Interviewer: The target is a DinB family protein from unclassified Bacillus, and the stretch shown may be one domain of it.
Target sequence: MENVIDGINRWIGFIPEEFNQMTEKELNHRPLTHKWSKKEILGHLCDSAVNNMNRFIKIQYEEQPYVIQSYNQDQWVLIQKYQDRPLDEVINLFCTLNKQIINIIANTPNDKLSNLCDIGNNQQQSLE
The binder is a nanobody, a single-domain antibody.
Starting binder sequence: QVQLQESGGGLVQAGGSLRLSCAASGSNVFLLDAGWYRQAPGKQRELVAHSVIDGPGKYADSVKGRFTISRDNAKNTVYLQMNSLKPEDTAVYYCNADVLFRGGGNSHYWGQGTQVTVSS

A model of the two together, with the target as the first chain:
């Protein structure tokens, strides 16, 4: 789990630095009609953090094997309307949610860490 | 600045398999949304599959169940596993990527394409 926490911490440092250097035009531009803008991708990472937080909590008390439930990512981004939100609000949300994930991982009992490692490895690989 | 290098194309008989790779070159690059488009002679370029970071692959209806997109973020590489190939899959396949790029500049790139030919 230390590798997952380190990965999340690197992401929390990297994302604000890179996104704050972009103009509003760059952030809101969709490269192709079916693709998300960079601000929407950041918002999607917030949605992903919410769903991962849910999974990391549930896997500690639900019956094994735990079946990871998917969610409709397109509907979440559509409903959340990240294009209309100030960048600093989306960055703050991203950072806060991922810090809470670190706290959940840090508080996880040793006998349940293997369940989190499988989920956490997917999160770390995606972030890197 | 960033170059997308496709590989894995070629000639294959119907029912066969191919695996395409697309690697982003350059330092300080990270793939946000990467995927594959294809263009058959006389037709418009169409989406085949794409993978947004931390999301499931998305596919055109014509390839669902046969093609699988995956990514290796450590290598900044996206893969397309093409199984049960049909003659109508014959096209030039283009990699397309949106990147997060330290240093700014253009963040959306196309590869030069790789030919896939499926014979009956």
Where does it sit?

Designer: On a surface built from target helices, including W11, F14, I15, E18, K38, I41, H44 and Q73, and from loops carrying P31, L32, H34, K35 and W36. So greasy patches lie beside charged ones. Every structure and every outcome here is computed; no binding has been measured. Residues are numbered straight along each chain, not by an antibody scheme.

Interviewer: What holds the starting binder there?

Designer: In CDR1, binder F30 covers target W11, and L32 lies against K38 and I41. In CDR2, I53 touches W11 while its backbone hydrogen-bonds to H44, and K58 pairs with D74. In CDR3, D98 forms a salt bridge with K35, R102 does the same with E17 and E18, and L100 reaches F14 and F19. This is the first incumbent.

Interviewer: The first mutant has I53L in CDR2, with V99Y and S107R in CDR3. What happens?

Designer: I53L, V99Y and S107R together are predicted to be strongly deleterious, so the incumbent stays. Before the edits, I53 touches target W11 and S126, V99 only grazes K38, and S107 hydrogen-bonds to K38. The mutant has no reliable predicted placement, so its new contacts can't be read. One plausible factor is charge: R107 would bring a positive group towards the positive K38. The three edits aren't separated.

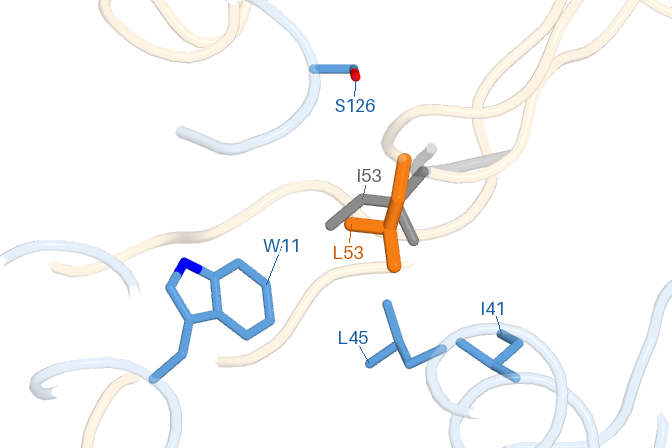
Binder I53L, with the old side chain in gray, the new one in orange and target residues W11, I41, L45 and S126 in blue. The close-ups each come from a single predicted structure, whose polar contacts are dashed; a bond that most other predictions lack is treated as absent in the text.

Interviewer: Next, I53V shortens that same CDR2 side chain, and R102F swaps a charged CDR3 residue for an aromatic one.

Designer: With I53V and R102F, predicted affinity falls sharply, and the incumbent is kept. V53 touches target L45 and S126 but no longer W11, and its backbone bond to H44 is gone. R102 had salt bridges with E17 and E18; F102 merely brushes E18. Phenylalanine has no charge to offer those acids, which probably hurts, though the pair doesn't show which edit matters more.

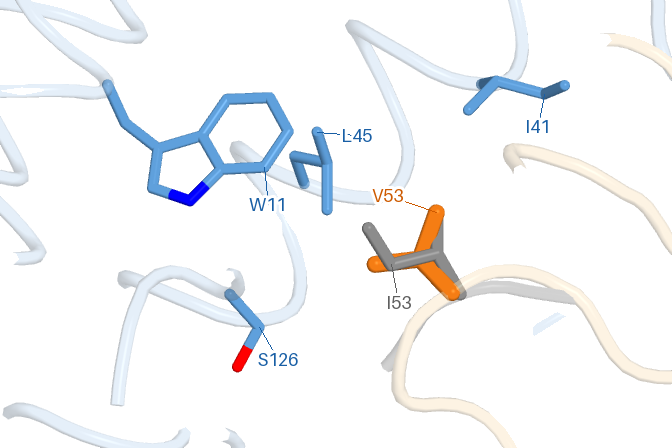
Binder I53V beside target residues W11, I41, L45 and S126.

Interviewer: What about V52L in CDR2 with F101W in CDR3? Both make a greasy side chain bigger.

Designer: V52L and F101W give weaker predicted binding, so neither is carried forward. L52 actually gains neighbours: V52 touches only target W36, while L52 also reaches I41 and H44. W101, like F101, barely meets E18. Meanwhile the backbone hydrogen bonds from binder D33 to K35, and from I53 and D54 to H44, disappear. The larger leucine may cost more in lost polar contacts than it earns in greasy ones.

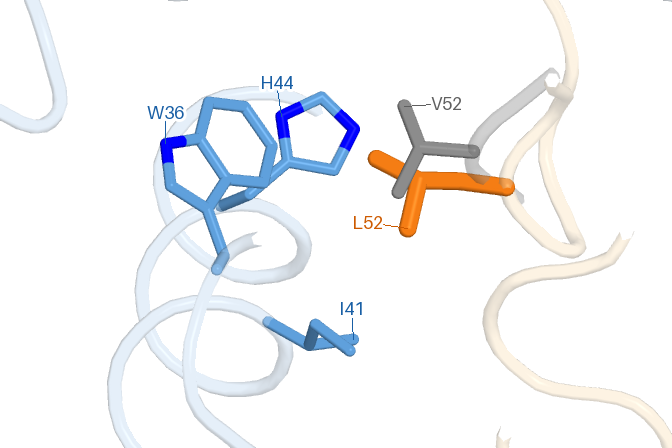
Binder V52L beside target residues W36, I41 and H44.

Interviewer: L32D puts an acid in CDR1 near target K38, and R102K keeps the positive charge in CDR3. Does that pairing work?

Designer: L32D plus R102K is predicted to be highly damaging, and the incumbent remains. L32 rests on target K38 and I41, while R102 pairs with E17 and E18. No trustworthy pose emerges for the mutant. An acid could suit K38 but not the greasy I41, so L32D is a reasonable suspect; the lysine's share is unknown.

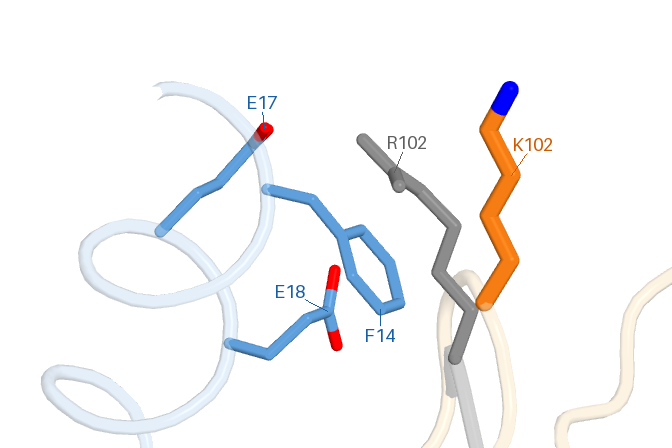
Binder R102K laid onto the incumbent's pose, near target residues F14, E17 and E18.

Interviewer: Now two small edits: N28G in CDR1 and G55S in CDR2.

Designer: For N28G and G55S, predicted affinity rises, and this mutant becomes the incumbent. Residue 28 has no steady contact with the target before or after. G55 only skims target H44 and Q73, whereas S55 hydrogen-bonds to Q73, although neighbouring P56 loses its own contact there. A small polar side chain facing a polar glutamine is a sensible explanation, but N28G isn't tested alone.

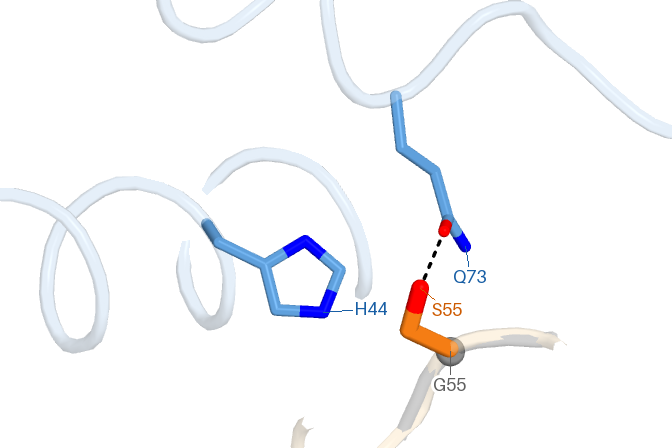
Binder G55S beside target residues H44 and Q73.

Interviewer: On that background, F30Q and D98Q place glutamines in CDR1 and CDR3.

Designer: F30Q and D98Q are predicted to be severely deleterious together, so both are dropped. F30 packs against target W11 and E128; D98 touches P31 and holds a salt bridge with K35. The mutant's pose is too uncertain to read. Glutamine is neither greasy like phenylalanine nor charged like aspartate, so each edit probably removes something useful.

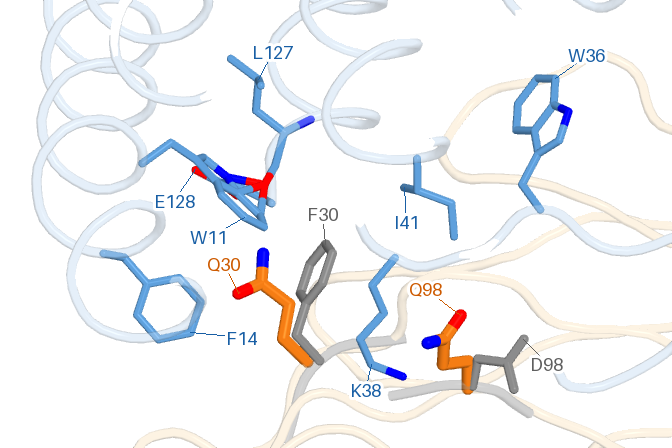
Binder F30Q and D98Q laid onto the incumbent's pose, with target residues W11, F14, W36, K38, I41, L127 and E128.

Interviewer: Then F30L in CDR1, joined by S107G and H108N in CDR3?

Designer: F30L, S107G and H108N bring stronger predicted binding, and all three are carried forward. L30 leaves target W11 and E128 for F14 and I15. G107 only grazes K38, where S107 had a hydrogen bond, and N108 keeps P31 but loses L32. Binder L100 also gains M22 and K38. Leucine matches the greasy F14 and I15 well, a likely contribution, but the trio can't be split.

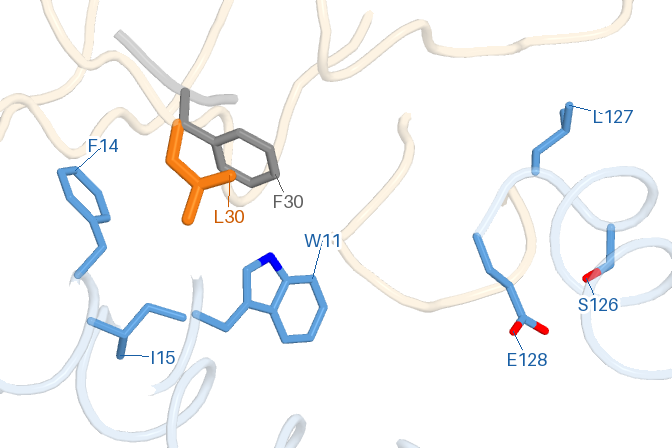
Binder F30L with target residues W11, F14, I15, S126, L127 and E128.

Interviewer: L30I now changes only the branching of that side chain. It comes with G57N in CDR2 and G103S in CDR3.

Designer: L30I, G57N and G103S are predicted to be disadvantageous, so the incumbent holds. I30 touches target W11 and F14 instead of F14 and I15. N57 loses G57's faint touch on S126. G103 had a backbone hydrogen bond to E18, and S103 makes no steady contact. Losing that polar link may matter, but three edits moved at once.

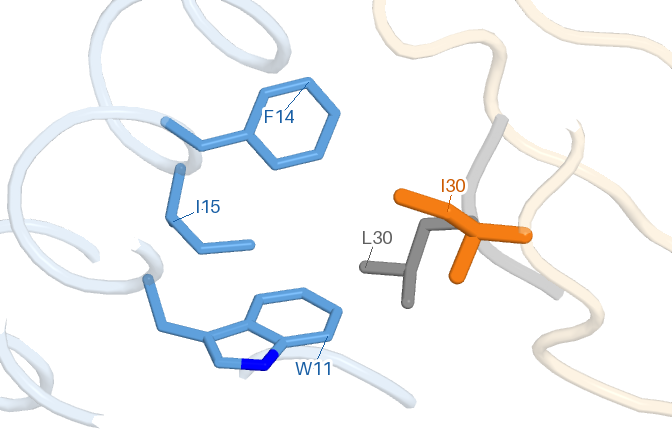
Binder L30I beside target residues W11, F14 and I15.

Interviewer: D33E keeps the charge in CDR1 but lengthens the side chain. P56S in CDR2 and N106R in CDR3 join it.

Designer: D33E, P56S and N106R leave predicted binding much weaker, and none is kept. D33 lies against target K35 and bonds to it through its backbone, P56 lightly touches Q73 and S126, and N106 contacts M22 and K38. The mutant isn't placed with confidence. R106 would bring positive charge towards K38, a possible penalty, while the other two edits remain unresolved.

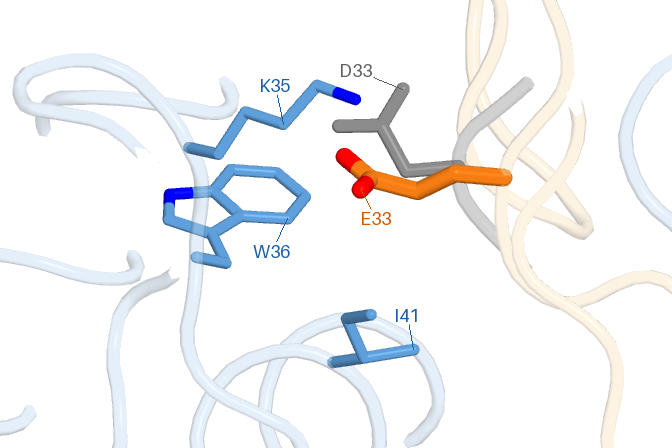
Binder D33E near target residues K35, W36 and I41.

Interviewer: Two aromatics next: S51W in CDR2 and R102Y in CDR3.

Designer: With S51W and R102Y, predicted affinity decreases, so the incumbent stays. S51 hydrogen-bonds to the backbone of target L127; W51 just brushes S126. Y102 still packs on F14, as R102 does in this incumbent. Binder I53 also loses its backbone bond to H44. The bulky tryptophan perhaps disturbs CDR2, but the pairing leaves that open.

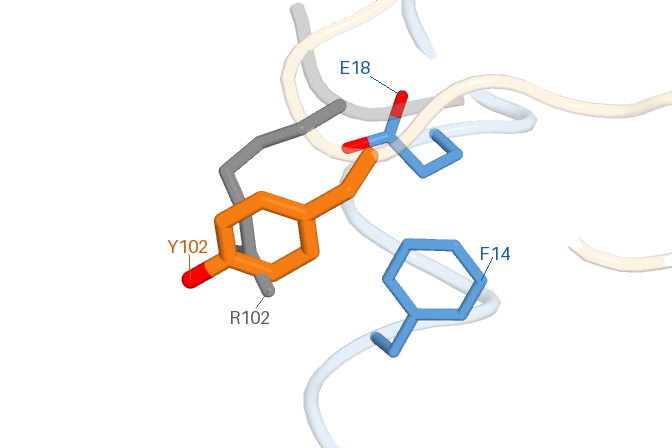
Binder R102Y beside target residues F14 and E18.

Interviewer: Position 53 again, now with an aromatic: I53F, alongside G57T, both in CDR2.

Designer: I53F and G57T are predicted to be very damaging, and the incumbent survives. F53 touches target W11, I41 and L45, more greasy neighbours than I53 has. Yet the backbone bonds from residues 53 and 54 to H44 both vanish, and T57 loses the slight touch on S126. Phenylalanine's size may be what upsets the loop.

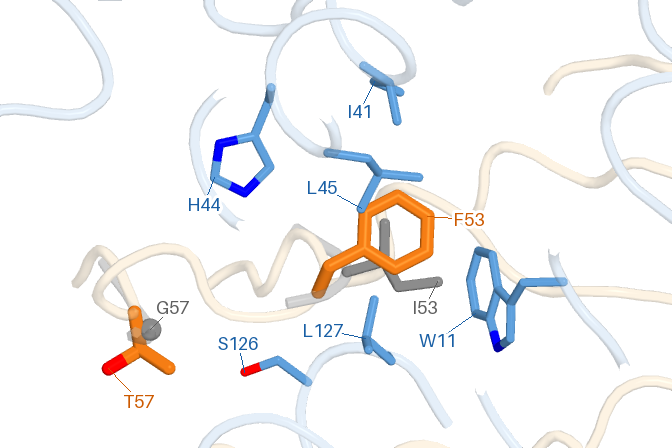
Binder I53F and G57T with target residues W11, I41, H44, L45, S126 and L127.

Interviewer: L30I returns, this time with G57A. Does a simpler pairing change the answer?

Designer: L30I with G57A is predicted to be essentially neutral, and the incumbent is retained. I30 packs on target W11 rather than F14 and I15. S55 loses its bond to Q73, but P56 regains contact there and N73 bonds to the backbone of Q125 and S126. Gains and losses seem to balance. Isoleucine at 30 thus looks tolerable in this pairing, which makes it a weaker suspect in the earlier trio.

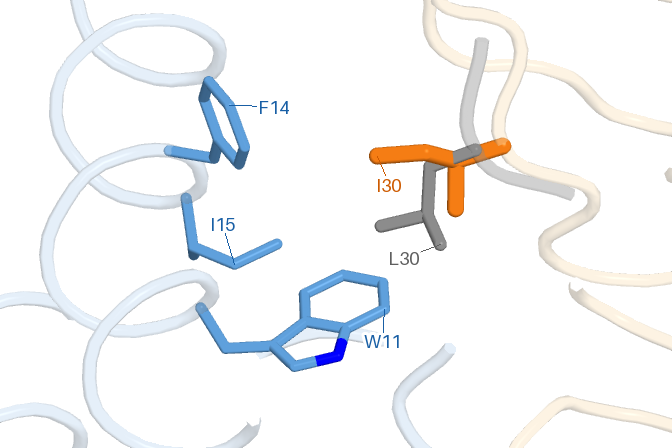
Binder L30I, in the mutant with G57A, near target residues W11, F14 and I15.

Interviewer: G57P stiffens CDR2, and F101E puts an acid in CDR3 close to target E18. What do the predictions say?

Designer: G57P and F101E are predicted to be beneficial, and the pair becomes the incumbent. P57 has no steady target contact, and E101 only grazes F14 and E18, just as F101 did. Nearby, binder L100 gains I15 and E18, and N106 bonds to the backbone of E18, while S55 loses Q73 and G103 loses E18. The direct contacts don't explain the gain, and an acid near E18 wouldn't be an obvious choice.

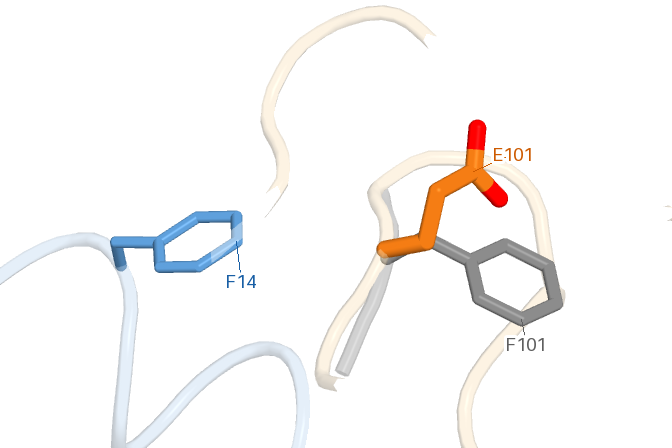
Binder F101E beside target residue F14.

Interviewer: D33R reverses a charge in CDR1, D98S removes one in CDR3, and G107L adds bulk there.

Designer: D33R, D98S and G107L make predicted binding drastically weaker, so all are rejected. D33 contacts target K35, D98 has salt bridges with K35 and K38, and G107 bonds to K38 through its backbone. No pose for the mutant can be relied on. Replacing two acids beside two lysines, one with a positive arginine, is a likely cause, though G107L may add to it.

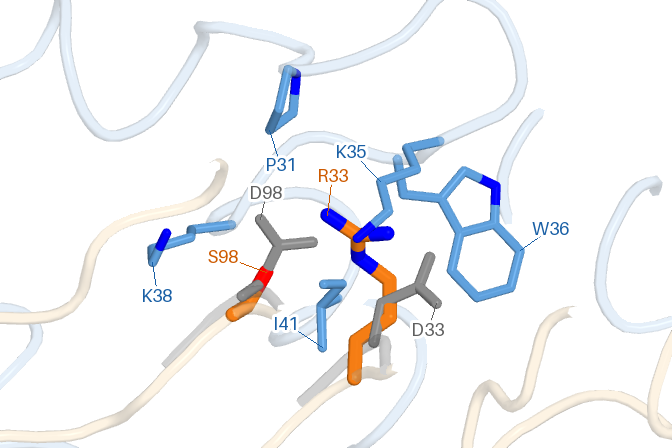
Binder D33R and D98S laid onto the incumbent's pose, near target residues P31, K35, W36, K38 and I41.

Interviewer: And L32I in CDR1 with P56L in CDR2?

Designer: L32I and P56L are predicted to be profoundly deleterious, and the incumbent is unchanged. I32 still lies on target K38 and I41, but L56 scarcely meets Q73, which P56 packs against. Binder L30 and L100 both lose I15, and I53 loses L45. These losses fit a weaker interface, but they don't reveal which edit triggers them.

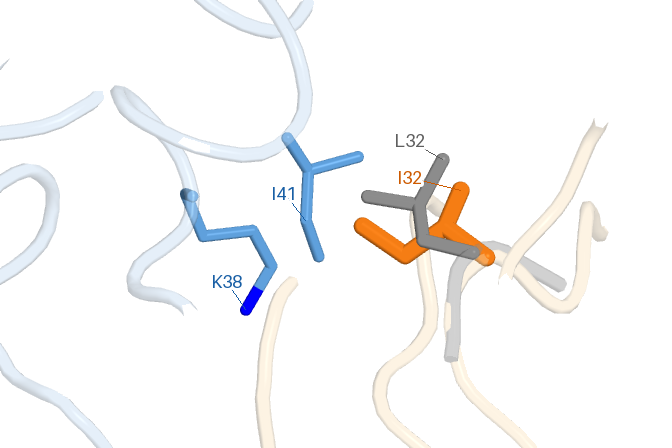
Binder L32I beside target residues K38 and I41.

Interviewer: So which design finishes on top?

Designer: The mutant that added G57P and F101E. It also carries N28G, F30L, G55S, S107G and H108N, and its predicted binding is far stronger than the starting design's.
Final binder sequence: QVQLQESGGGLVQAGGSLRLSCAASGSGVLLLDAGWYRQAPGKQRELVAHSVIDSPPKYADSVKGRFTISRDNAKNTVYLQMNSLKPEDTAVYYCNADVLERGGGNGNYWGQGTQVTVSS

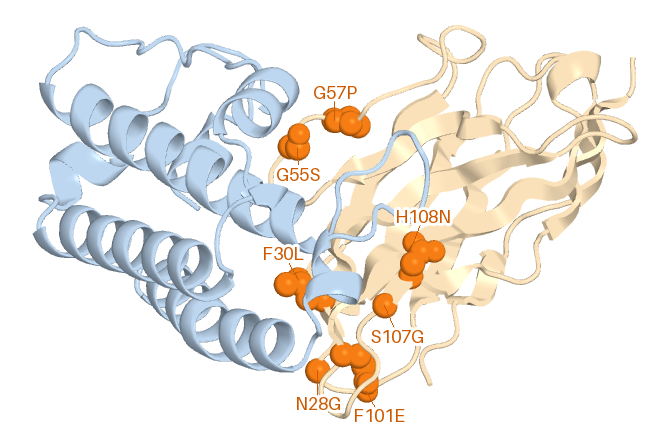
The whole final complex, with the target in pale blue, the binder in pale orange and the side chains that differ from the start as orange spheres.

Interviewer: What does this target want from a binder?

Designer: The predictions favor greasy side chains of the right shape in CDR1 and CDR2. Leucine at 30 suits target F14 and I15, with isoleucine possibly tolerated. Keep leucine at 32 over K38 and I41, and valine at 52 against W36. Keep isoleucine at 53: leucine, valine and phenylalanine all appear in losing mutants, and the last two lose the backbone bond to H44.

Near target K35 and K38, keep aspartate at 33 and 98. Avoid adding positive charge there: D33R, N106R and S107R each sit in a heavily losing mutant, though never alone. At 107, glycine is in the best design, while arginine and leucine both come with losses.

Keep arginine at 102, near F14 and E18, since phenylalanine, lysine and tyrosine all accompany weaker predictions. Proline at 56 also looks worth keeping beside Q73. Serine at 55 and proline at 57 arrive in winning pairs, so their own shares are uncertain. Above all, more contact isn't automatically better: V52L and I53F both gain greasy neighbours, yet their mutants lose backbone hydrogen bonds and predicted affinity.